Researcher: Which surface of the target does the binder cover? The target is a Secretion system C-terminal sorting domain-containing protein from Marivirga lumbricoides, and the sequence here may be only one domain of it. The binder is a nanobody of 126 residues, numbered straight along its chain rather than by an antibody scheme.

Target sequence: MNKKCFFIPLVFFFILLSCKEEEVTQDIEAILSEIKVYPNPATEVIYFKLENRLEEAISFEIIDVSGKTELSGQVSFKNSEEQSIEIGHLKGGLYLIYFKLDNAETVKQIIKDDL

Starting nanobody, the first template: DVQLVESGGGLVQAGGSLRVSCAASGRTLSDYAMGWFRQAPGKEREFVAAISKNDSVTYYADSVKGRFTISRDSAKNTVYLQMNSLKPEDTAVYYCAAASDTRGFRPYSESGYDYWGQGTQVTVSS

Predicted structure:
């Protein structure tokens, strides 16, 4: 636990303990941007890979170019860096994949082959 | 073989919430990917939600995204579907299904599931 205490001079007794805990904060958006999506192009299955073992599940949404959501769910990397996502039912074309956690969001692009 | 029994259906007003349950016997649900489907009167049965074998991936139909949550309680050998912000168009018989490991998991297709429950009725009044 990384704590730093700053003691204000004794002008006011009740602010003598203005100690704030400095916590190591994660930049969730930067972490989400590290997600790898492959293969590209894909056919039946795509993989999401994140080397950072976040405890929280990450929301995902796969959207076609018209803005229609074709697939959504959550993925957890707590116990594995890689998860498979079934996409064989999607028509061929270009898709955007949005990943969201807390107030952070990132987007990836993938091509689905019809073959 | 696994036997699946849904419960928890009923009548609820629009905007309300309801949780349906799928209890398994015969085998543990931890060995299966699980899905929920629903069938409204006069409609084909449609995909609602699914959860992968190790709970690492969940899938939702666009019509229920953000309102429904699938989960598993392995200690109770039960899968849940928490349904919030219910709409009249959610009225249907809800079916639980299990997919074995012997085939690739296809969460959106009925043919991807080997075992099915008999369904529980959910009715959402306006």

Modeller: Mostly strands. The covered strand residues are Phe60 and Glu61, the run from Leu71 to Val75, and the run from Gln83 to Glu86; Thr69, Ser76, Asn79 and His89 add loop surface. So the binder faces greasy side chains (Phe60, Leu71, Ile85) set among polar and acidic ones (Gln83, Glu61, Glu86). Every structure and every outcome discussed here is a computer prediction, not a laboratory measurement.

Researcher: How does the starting nanobody meet that surface?

Modeller: In the model, CDR2 runs along the strands. Ser56 and Thr58 form backbone-to-backbone hydrogen bonds with the target's Ser76 and Gln74, and their side chains add hydrogen bonds to Gln83 and to the backbone of Gln74. Val57 sits on Phe60, Gln83 and Ile85, while Tyr59 rests against Leu71. Just beyond, in the framework, Tyr60 pairs backbone to backbone with Ser72, and Lys65 forms a salt bridge with Glu61. From CDR3, Pro107 lies against Glu86, and Tyr108 touches Leu71 and His89.

Researcher: The first step is at position 59 in CDR2, where the binder's tyrosine rests on the target's Leu71. What does the substitution Tyr59Arg do?

Modeller: Predicted affinity decreases sharply, so the template keeps Tyr59. The tyrosine's contact with Leu71 has no dependable replacement, because the model finds no placement of Arg59 that it trusts. A likely reason is that a charged side chain is poorly suited to a spot beside greasy Leu71.

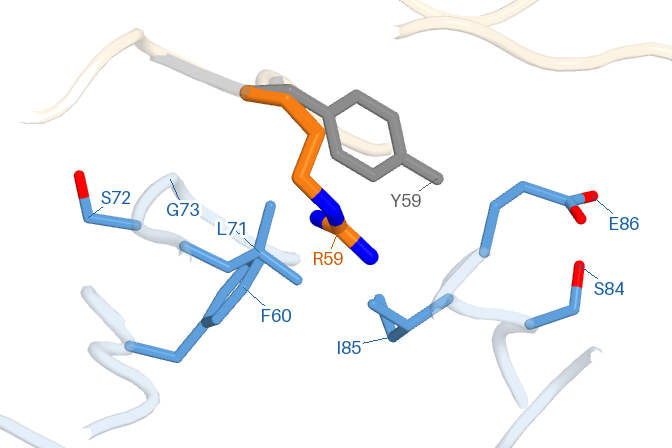
Tyr59Arg laid onto the earlier design's pose, with the old side chain in gray, the new one in orange and target residues including Phe60, Leu71 and Ile85 in blue. In every panel, a dashed line is a polar contact in that particular model; the description keeps to bonds found in a majority of the models.

Researcher: The next step tries a different ring at the same place: Tyr59His. How does it compare with the template?

Modeller: It comes out far behind in the prediction, and Tyr59 stays. Histidine is aromatic too, yet the model cannot settle on a reliable position for it, so the contact with Leu71 is again unsupported. Its ring is smaller and more polar than tyrosine's, which may make it a weaker partner for leucine.

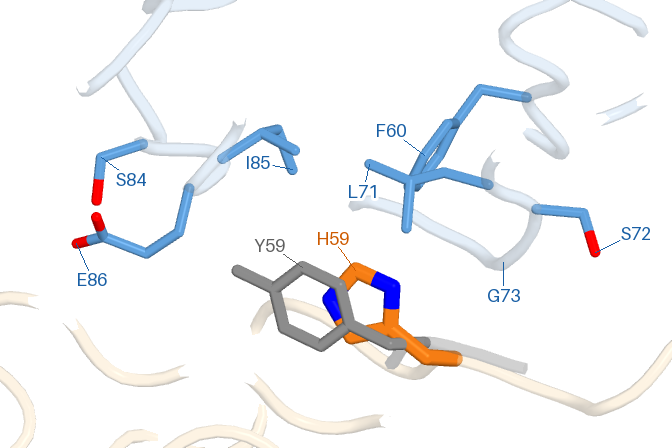
Tyr59His beside the target's Phe60, Leu71 and Ile85.

Researcher: Now CDR3. Tyr108 touches the target's Leu71 and His89, and the substitution is Tyr108Phe, which removes only the hydroxyl. What changes?

Modeller: Computed binding holds about level, so the template is unchanged. Tyr108 lies on Leu71 and His89; Phe108 keeps His89 but leans on Glu86 instead of Leu71. The aromatic ring remains, and the hydroxyl makes no modelled contact in the starting design, which probably explains why so little is lost.

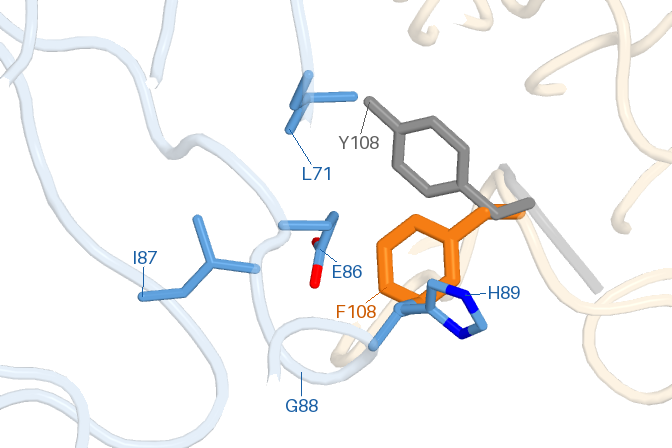
Tyr108Phe near the target's Leu71, Glu86 and His89.

Researcher: Back to CDR2, at the end of the stretch facing Ser76 and Gln83. The step is Ser56Asp. Does the acid alter the outcome?

Modeller: Yes, predicted affinity increases, and Asp56 is carried into the template. Locally the contacts look the same: serine and aspartate both pair through the backbone with Ser76, hydrogen-bond to Gln83 and lie against it. Elsewhere, the binder's Tyr108 gains a hydrogen bond to His89. Aspartate's longer, charged side chain may suit the polar Gln83 better, but the contacts alone don't establish that.

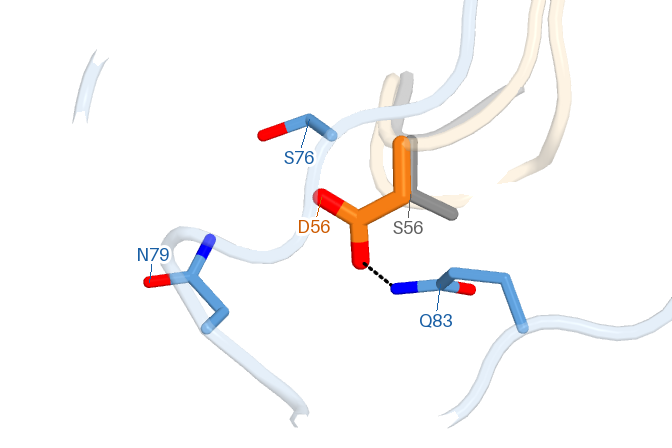
Ser56Asp near the target's Ser76, Asn79 and Gln83.

Researcher: With Asp56 in place, Tyr108 hydrogen-bonds to the side chain and backbone of the target's His89, and also lies against Glu86. What happens with Tyr108Leu?

Modeller: There is no clear change in computed binding, and Tyr108 remains in the template. Leu108 gives up the hydrogen bonds and the touch on Glu86, but stays on His89 and reaches Leu71. Contact between two leucines is favorable in greasy surroundings, and that may offset the lost polar contacts.

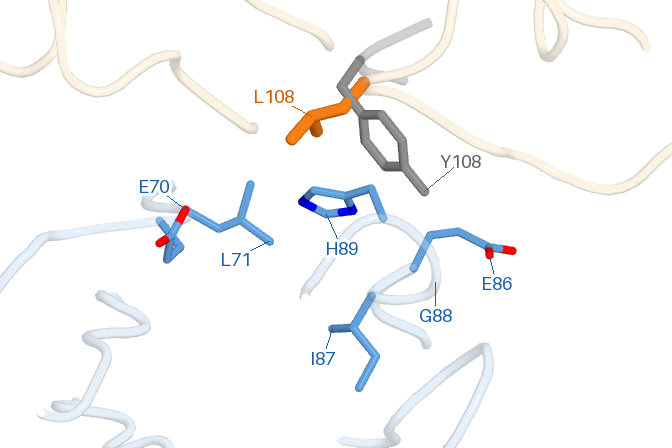
Tyr108Leu near the target's Leu71, Glu86 and His89.

Researcher: Position 59 comes up again, this time with a purely greasy side chain: Tyr59Leu. Is that a match for the target's Leu71?

Modeller: No, computed binding goes down by a wide margin, and Tyr59 is retained. On paper leucine against leucine looks compatible, but the model gives no trustworthy position for Leu59. Leucine lacks both the aromatic ring and the hydroxyl, so greasiness by itself seems not to be enough here.

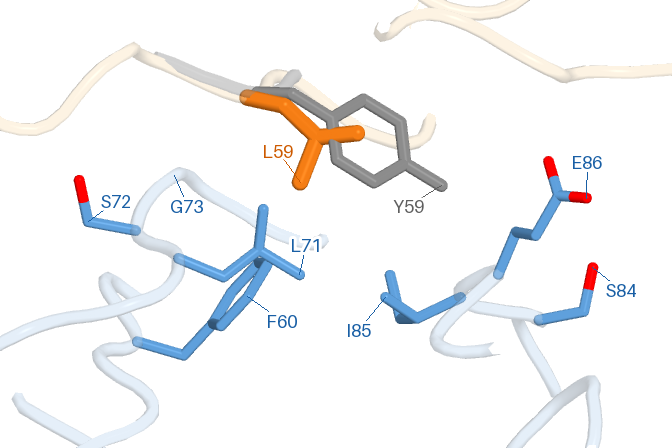
Tyr59Leu beside the target's Phe60, Leu71 and Ile85.

Researcher: Pro107, in CDR3, lies against the target's acidic Glu86. The substitution is Pro107Arg, which sets a positive charge beside a negative one. What is the result?

Modeller: The variant comes out behind the template in the prediction, so Pro107 stays. The expected pairing does form: Arg107 makes a salt bridge with Glu86, rests against it and adds a backbone hydrogen bond to it. Tyr59 also gains contact with Ile85. Since the contacts improve while the prediction worsens, the cost must lie elsewhere; one possibility is that arginine is far more flexible than proline.

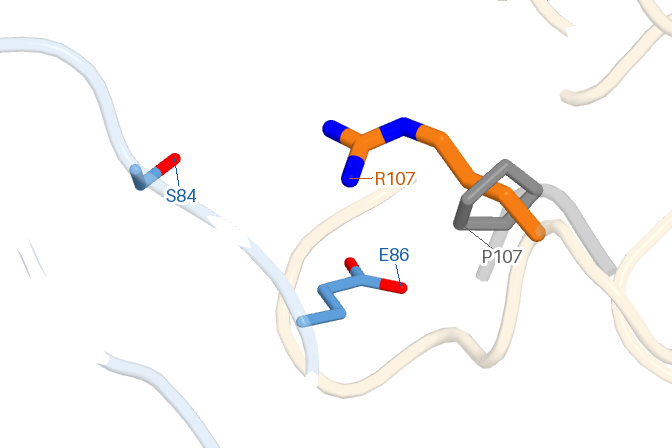
Pro107Arg near the target's Ser84 and Glu86.

Researcher: Two residues earlier in CDR3, Phe105 only grazes the target's Glu86. How does the substitution Phe105Asn fare?

Modeller: It is roughly even with the template in computed binding, and Phe105 is kept. Asn105 sits more fully against Glu86, and the side chain of Tyr59 picks up a hydrogen bond to that residue's backbone, while Tyr108 loses its hydrogen bond to His89. These gains and losses may cancel out. Phenylalanine was doing little at the surface, so there was little to lose.

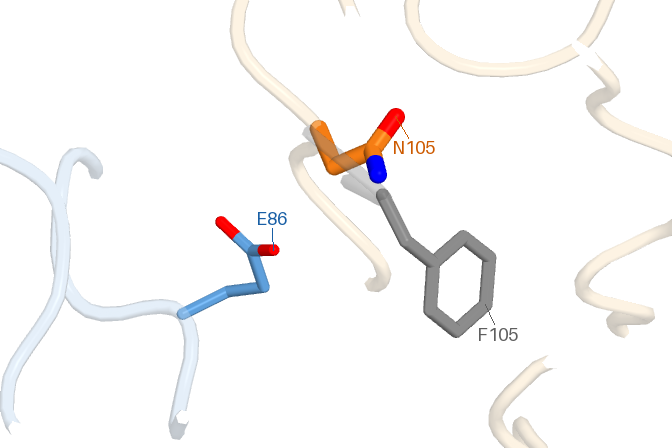
Phe105Asn near the target's Glu86.

Researcher: Thr58 is in the middle of the CDR2 stretch, bonded to the target's Gln74 through both its backbone and its side chain. What does Thr58Leu do?

Modeller: Predicted affinity stays about where it is, so the template keeps Thr58. The backbone pairing with Gln74 survives. The side chain's hydrogen bond to the Gln74 backbone is gone, and Leu58 lies against Gln74 instead. The shared backbone pairing is probably what matters most here, as it doesn't depend on the side chain.

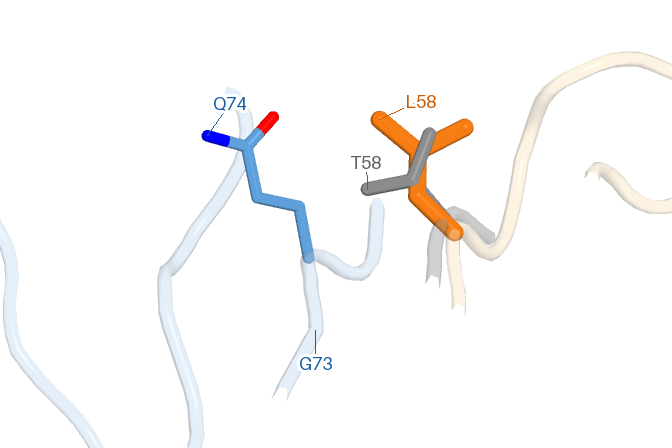
Thr58Leu near the target's Gly73 and Gln74.

Researcher: Position 107 again, now with a neutral, greasy residue: Pro107Leu. Does it hold its place against Glu86?

Modeller: It holds its place, but predicted affinity decreases, and Pro107 stays. Leu107 rests against Glu86 much as proline does, and Tyr59 gains a hydrogen bond to the Glu86 backbone, so the contacts don't account for the drop. As with arginine, proline's rigid ring is replaced by a more flexible side chain, which may be part of the cost.

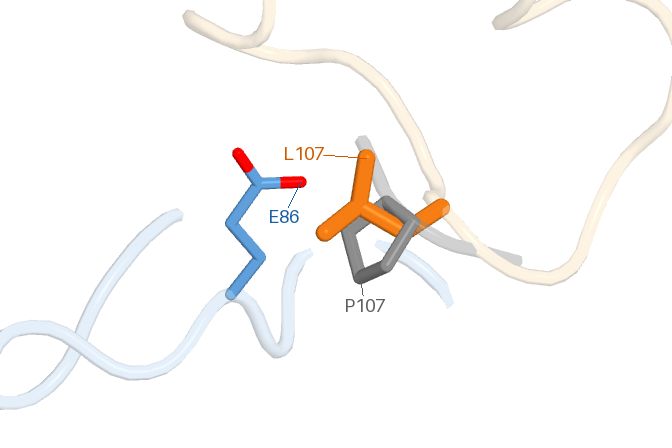
Pro107Leu near the target's Glu86.

Researcher: Next is the mildest possible trim at position 59, Tyr59Phe, which keeps the ring and drops the hydroxyl. What does the prediction say?

Modeller: Computed binding goes down, though less steeply than with arginine, histidine or leucine, and Tyr59 remains. Phe59 does have a modelled place, against Phe60 and Ile85 rather than Leu71. In CDR3, Arg106 moves onto Glu86 as Pro107 leaves it. The hydroxyl is the only group removed, so it presumably contributes something, perhaps by suiting the polar residues nearby.

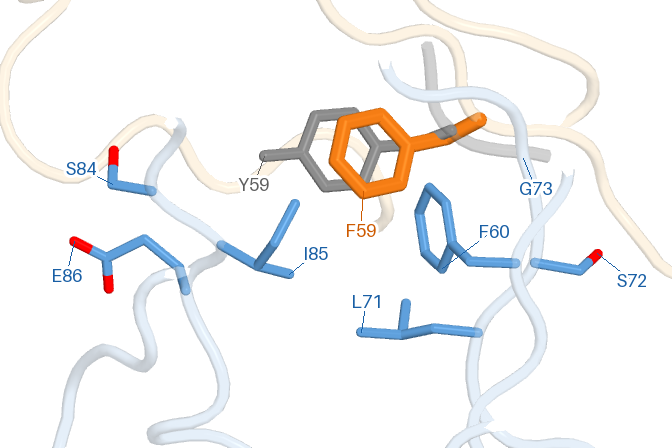
Tyr59Phe beside the target's Phe60, Leu71 and Ile85.

Researcher: Asp56 now bonds to the target's Ser76 through its backbone and to Gln83 through its side chain. The substitution Asp56Gly strips that side chain away. What follows?

Modeller: Computed binding barely moves, and Asp56 stays in the template. Gly56 retains the backbone pairing with Ser76 but has nothing to offer Gln83. The neighboring Asn54, also in CDR2, forms a hydrogen bond to Gln83 instead. That substitute polar contact may be why the loss of aspartate costs so little.

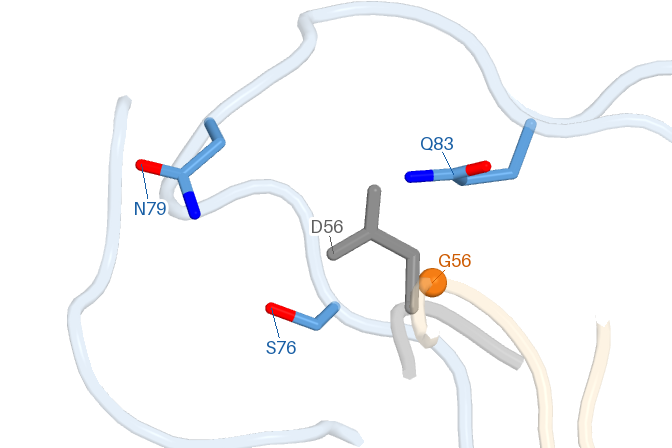
Asp56Gly near the target's Ser76, Asn79 and Gln83.

Researcher: One more side chain for position 59, beside the target's Leu71: Tyr59Ile. Where does it land?

Modeller: Far behind the template in the prediction, so Tyr59 is kept. As with leucine, the model has no position for Ile59 that it can rely on. Isoleucine is greasy but compact, without a ring or hydroxyl, and probably cannot stand in for tyrosine's broad, partly polar surface.

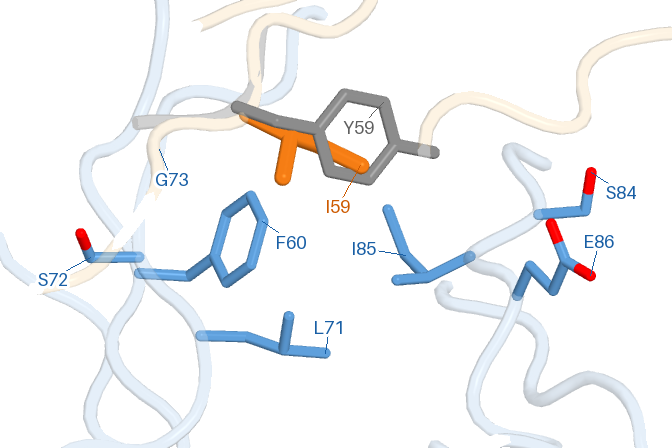
Tyr59Ile beside the target's Phe60, Leu71 and Ile85.

Researcher: Arg106, in CDR3, has no steady contact with the target in the template. What does the substitution Arg106Asn do?

Modeller: Predicted affinity increases greatly, and Asn106 joins Asp56 in the template. Asn106 now rests on His89. Around it, Asn54 hydrogen-bonds to Gln83, Asp56 touches Ser76, and the backbone of Gly104 bonds to Glu86. There are losses too: Tyr59 leaves Leu71, Tyr60 drops its backbone bond to Ser72, and Pro107 comes off Glu86. A short, neutral side chain may simply settle beside His89 more easily than a long, charged one.

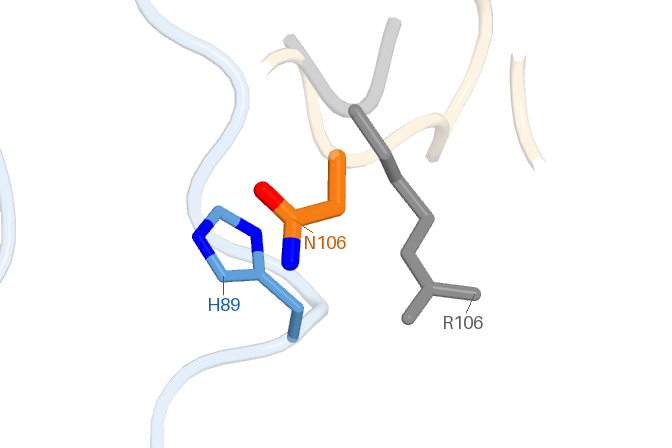
Arg106Asn near the target's His89, with the old binder laid onto the new pose.

Researcher: Also in CDR3, Arg103 just brushes the target's Glu86. How does Arg103His compare with the new template?

Modeller: The two are about equal in computed binding, so Arg103 stays. Histidine brushes Glu86 just as lightly as arginine does, and no other contact shifts. A side chain that hardly meets the target has little influence on the interface, which is the likely reason.

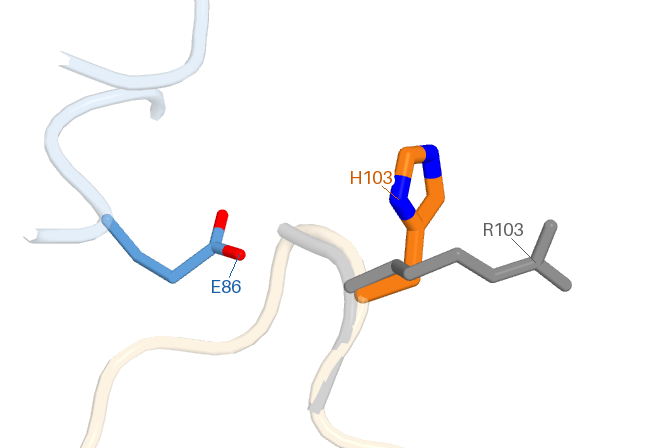
Arg103His near the target's Glu86.

Researcher: Thr102, at the start of this CDR3 stretch, also makes only slight contact with Glu86. The substitution is Thr102Ser, which removes a single methyl group. Does it register?

Modeller: Strongly: computed binding goes down by a large amount, and Thr102 is kept. Ser102 loses its faint touch on Glu86. Asn54 also loses its hydrogen bond to Gln83, and Asp56 its contact with Ser76, while Tyr60 regains the backbone bond to Ser72 and Pro107 returns to Glu86. Such a mixed exchange doesn't explain so large a drop, and the cause remains open.

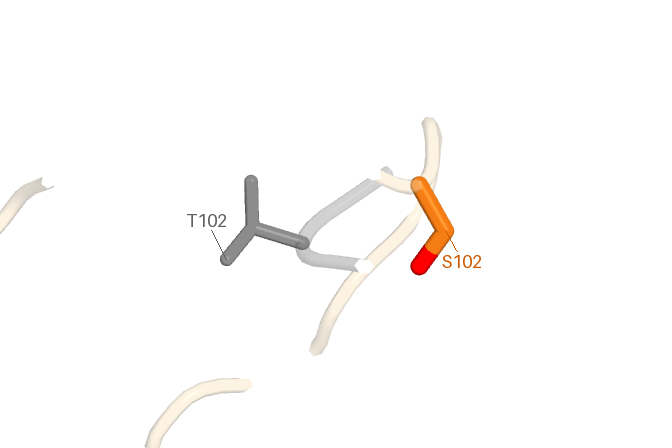
Thr102Ser, at a spot where no target residue is close enough to be drawn.

Researcher: Asn106 now rests on the target's His89. What if that position carries a large aromatic residue, Asn106Phe?

Modeller: It comes out behind in the prediction, and Asn106 stays. Phe106 covers more of the target, reaching Leu71 as well as His89, and Tyr60 regains its backbone bond to Ser72. More contact does not bring a better prediction here. Perhaps a bulky, greasy ring is harder to accommodate than small, polar asparagine.

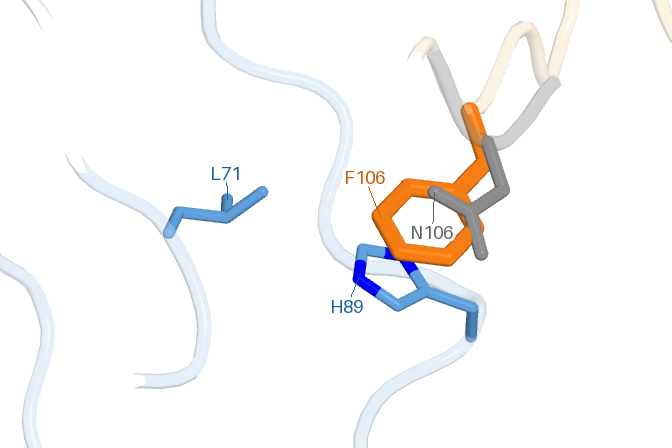
Asn106Phe near the target's Leu71 and His89.

Researcher: In the present template, Tyr108 lies on the target's Leu71 and hydrogen-bonds to the backbone of Ser72. Tyr108Gly removes the whole side chain. What is the effect?

Modeller: Predicted affinity increases, and Gly108 enters the template. Gly108 itself has no steady contact with the target, so the direct interactions of Tyr108 are lost. In exchange, Tyr59 and Pro107 both come to rest on Leu71. Removing the large side chain probably frees that greasy surface for them.

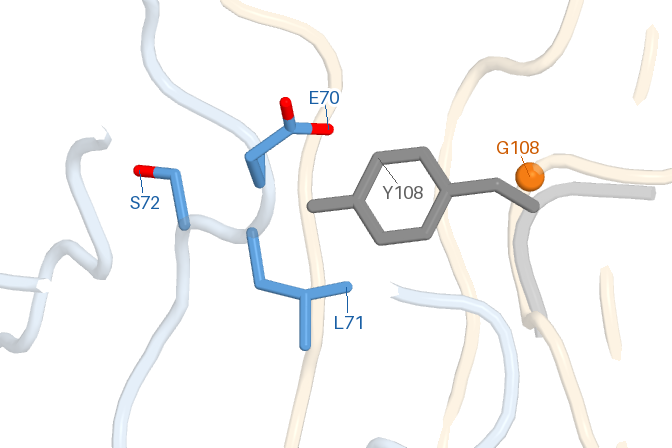
Tyr108Gly near the target's Glu70, Leu71 and Ser72.

Researcher: Where does that leave the design as a whole?

Modeller: The best design overall is the current template, which carries Ser56Asp, Arg106Asn and Tyr108Gly. It comes out far ahead of the starting nanobody in the prediction, and its interface is modelled with confidence.

Final nanobody: DVQLVESGGGLVQAGGSLRVSCAASGRTLSDYAMGWFRQAPGKEREFVAAISKNDDVTYYADSVKGRFTISRDSAKNTVYLQMNSLKPEDTAVYYCAAASDTRGFNPGSESGYDYWGQGTQVTVSS

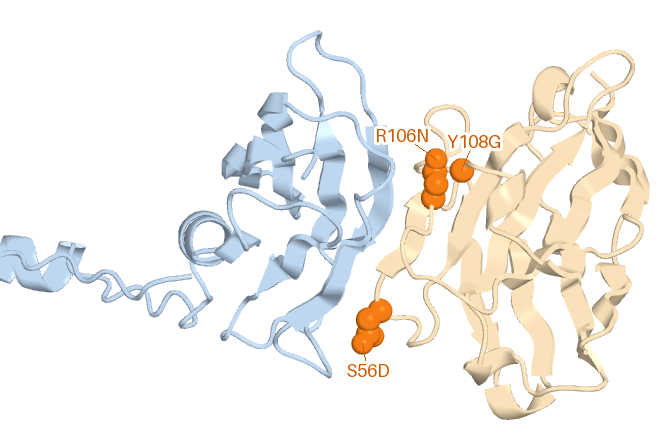
The whole final complex, with the target in pale blue, the binder in pale orange and the side chains that differ from the start as orange spheres.

Researcher: What, then, does this target want from a binder?

Modeller: The predictions favor a CDR2 that lies along the strands, with backbone pairing from positions 56, 58 and 60 to the target's Ser76, Gln74 and Ser72. Val57 covers Phe60, Gln83 and Ile85, and Lys65 answers Glu61 with an opposite charge; neither is varied here, so their value is inferred from contacts alone.

Position 59 is the most demanding of those tested repeatedly. It wants tyrosine, which in the final model spans Phe60, Leu71 and Ile85. Phenylalanine is the least harmful replacement, while arginine, histidine, leucine and isoleucine all fall far behind.

Position 56 favors aspartate over serine, but glycine matches aspartate when Asn54 can reach Gln83, so a polar partner for Gln83 may matter more than which residue supplies it. Position 58 tolerates threonine or leucine.

Researcher: And in CDR3?

Modeller: There the predictions favor restraint. Position 106 wants small, polar asparagine near His89, rather than arginine or bulky phenylalanine. Position 107 wants proline: arginine and leucine both do worse, even though arginine gains a salt bridge with Glu86. Position 108 accepts tyrosine, phenylalanine or leucine about equally in the earlier templates, but glycine does better once Asn106 is present; whether it would help without Asn106 is untested. Thr102 is best left alone, for reasons the contacts don't show, while positions 103 and 105 appear forgiving.

The thing to avoid is judging a substitution by added contact alone. Arg107 and Phe106 both gain contacts and still lose predicted affinity, whereas Gly108 gives up its own and comes out ahead.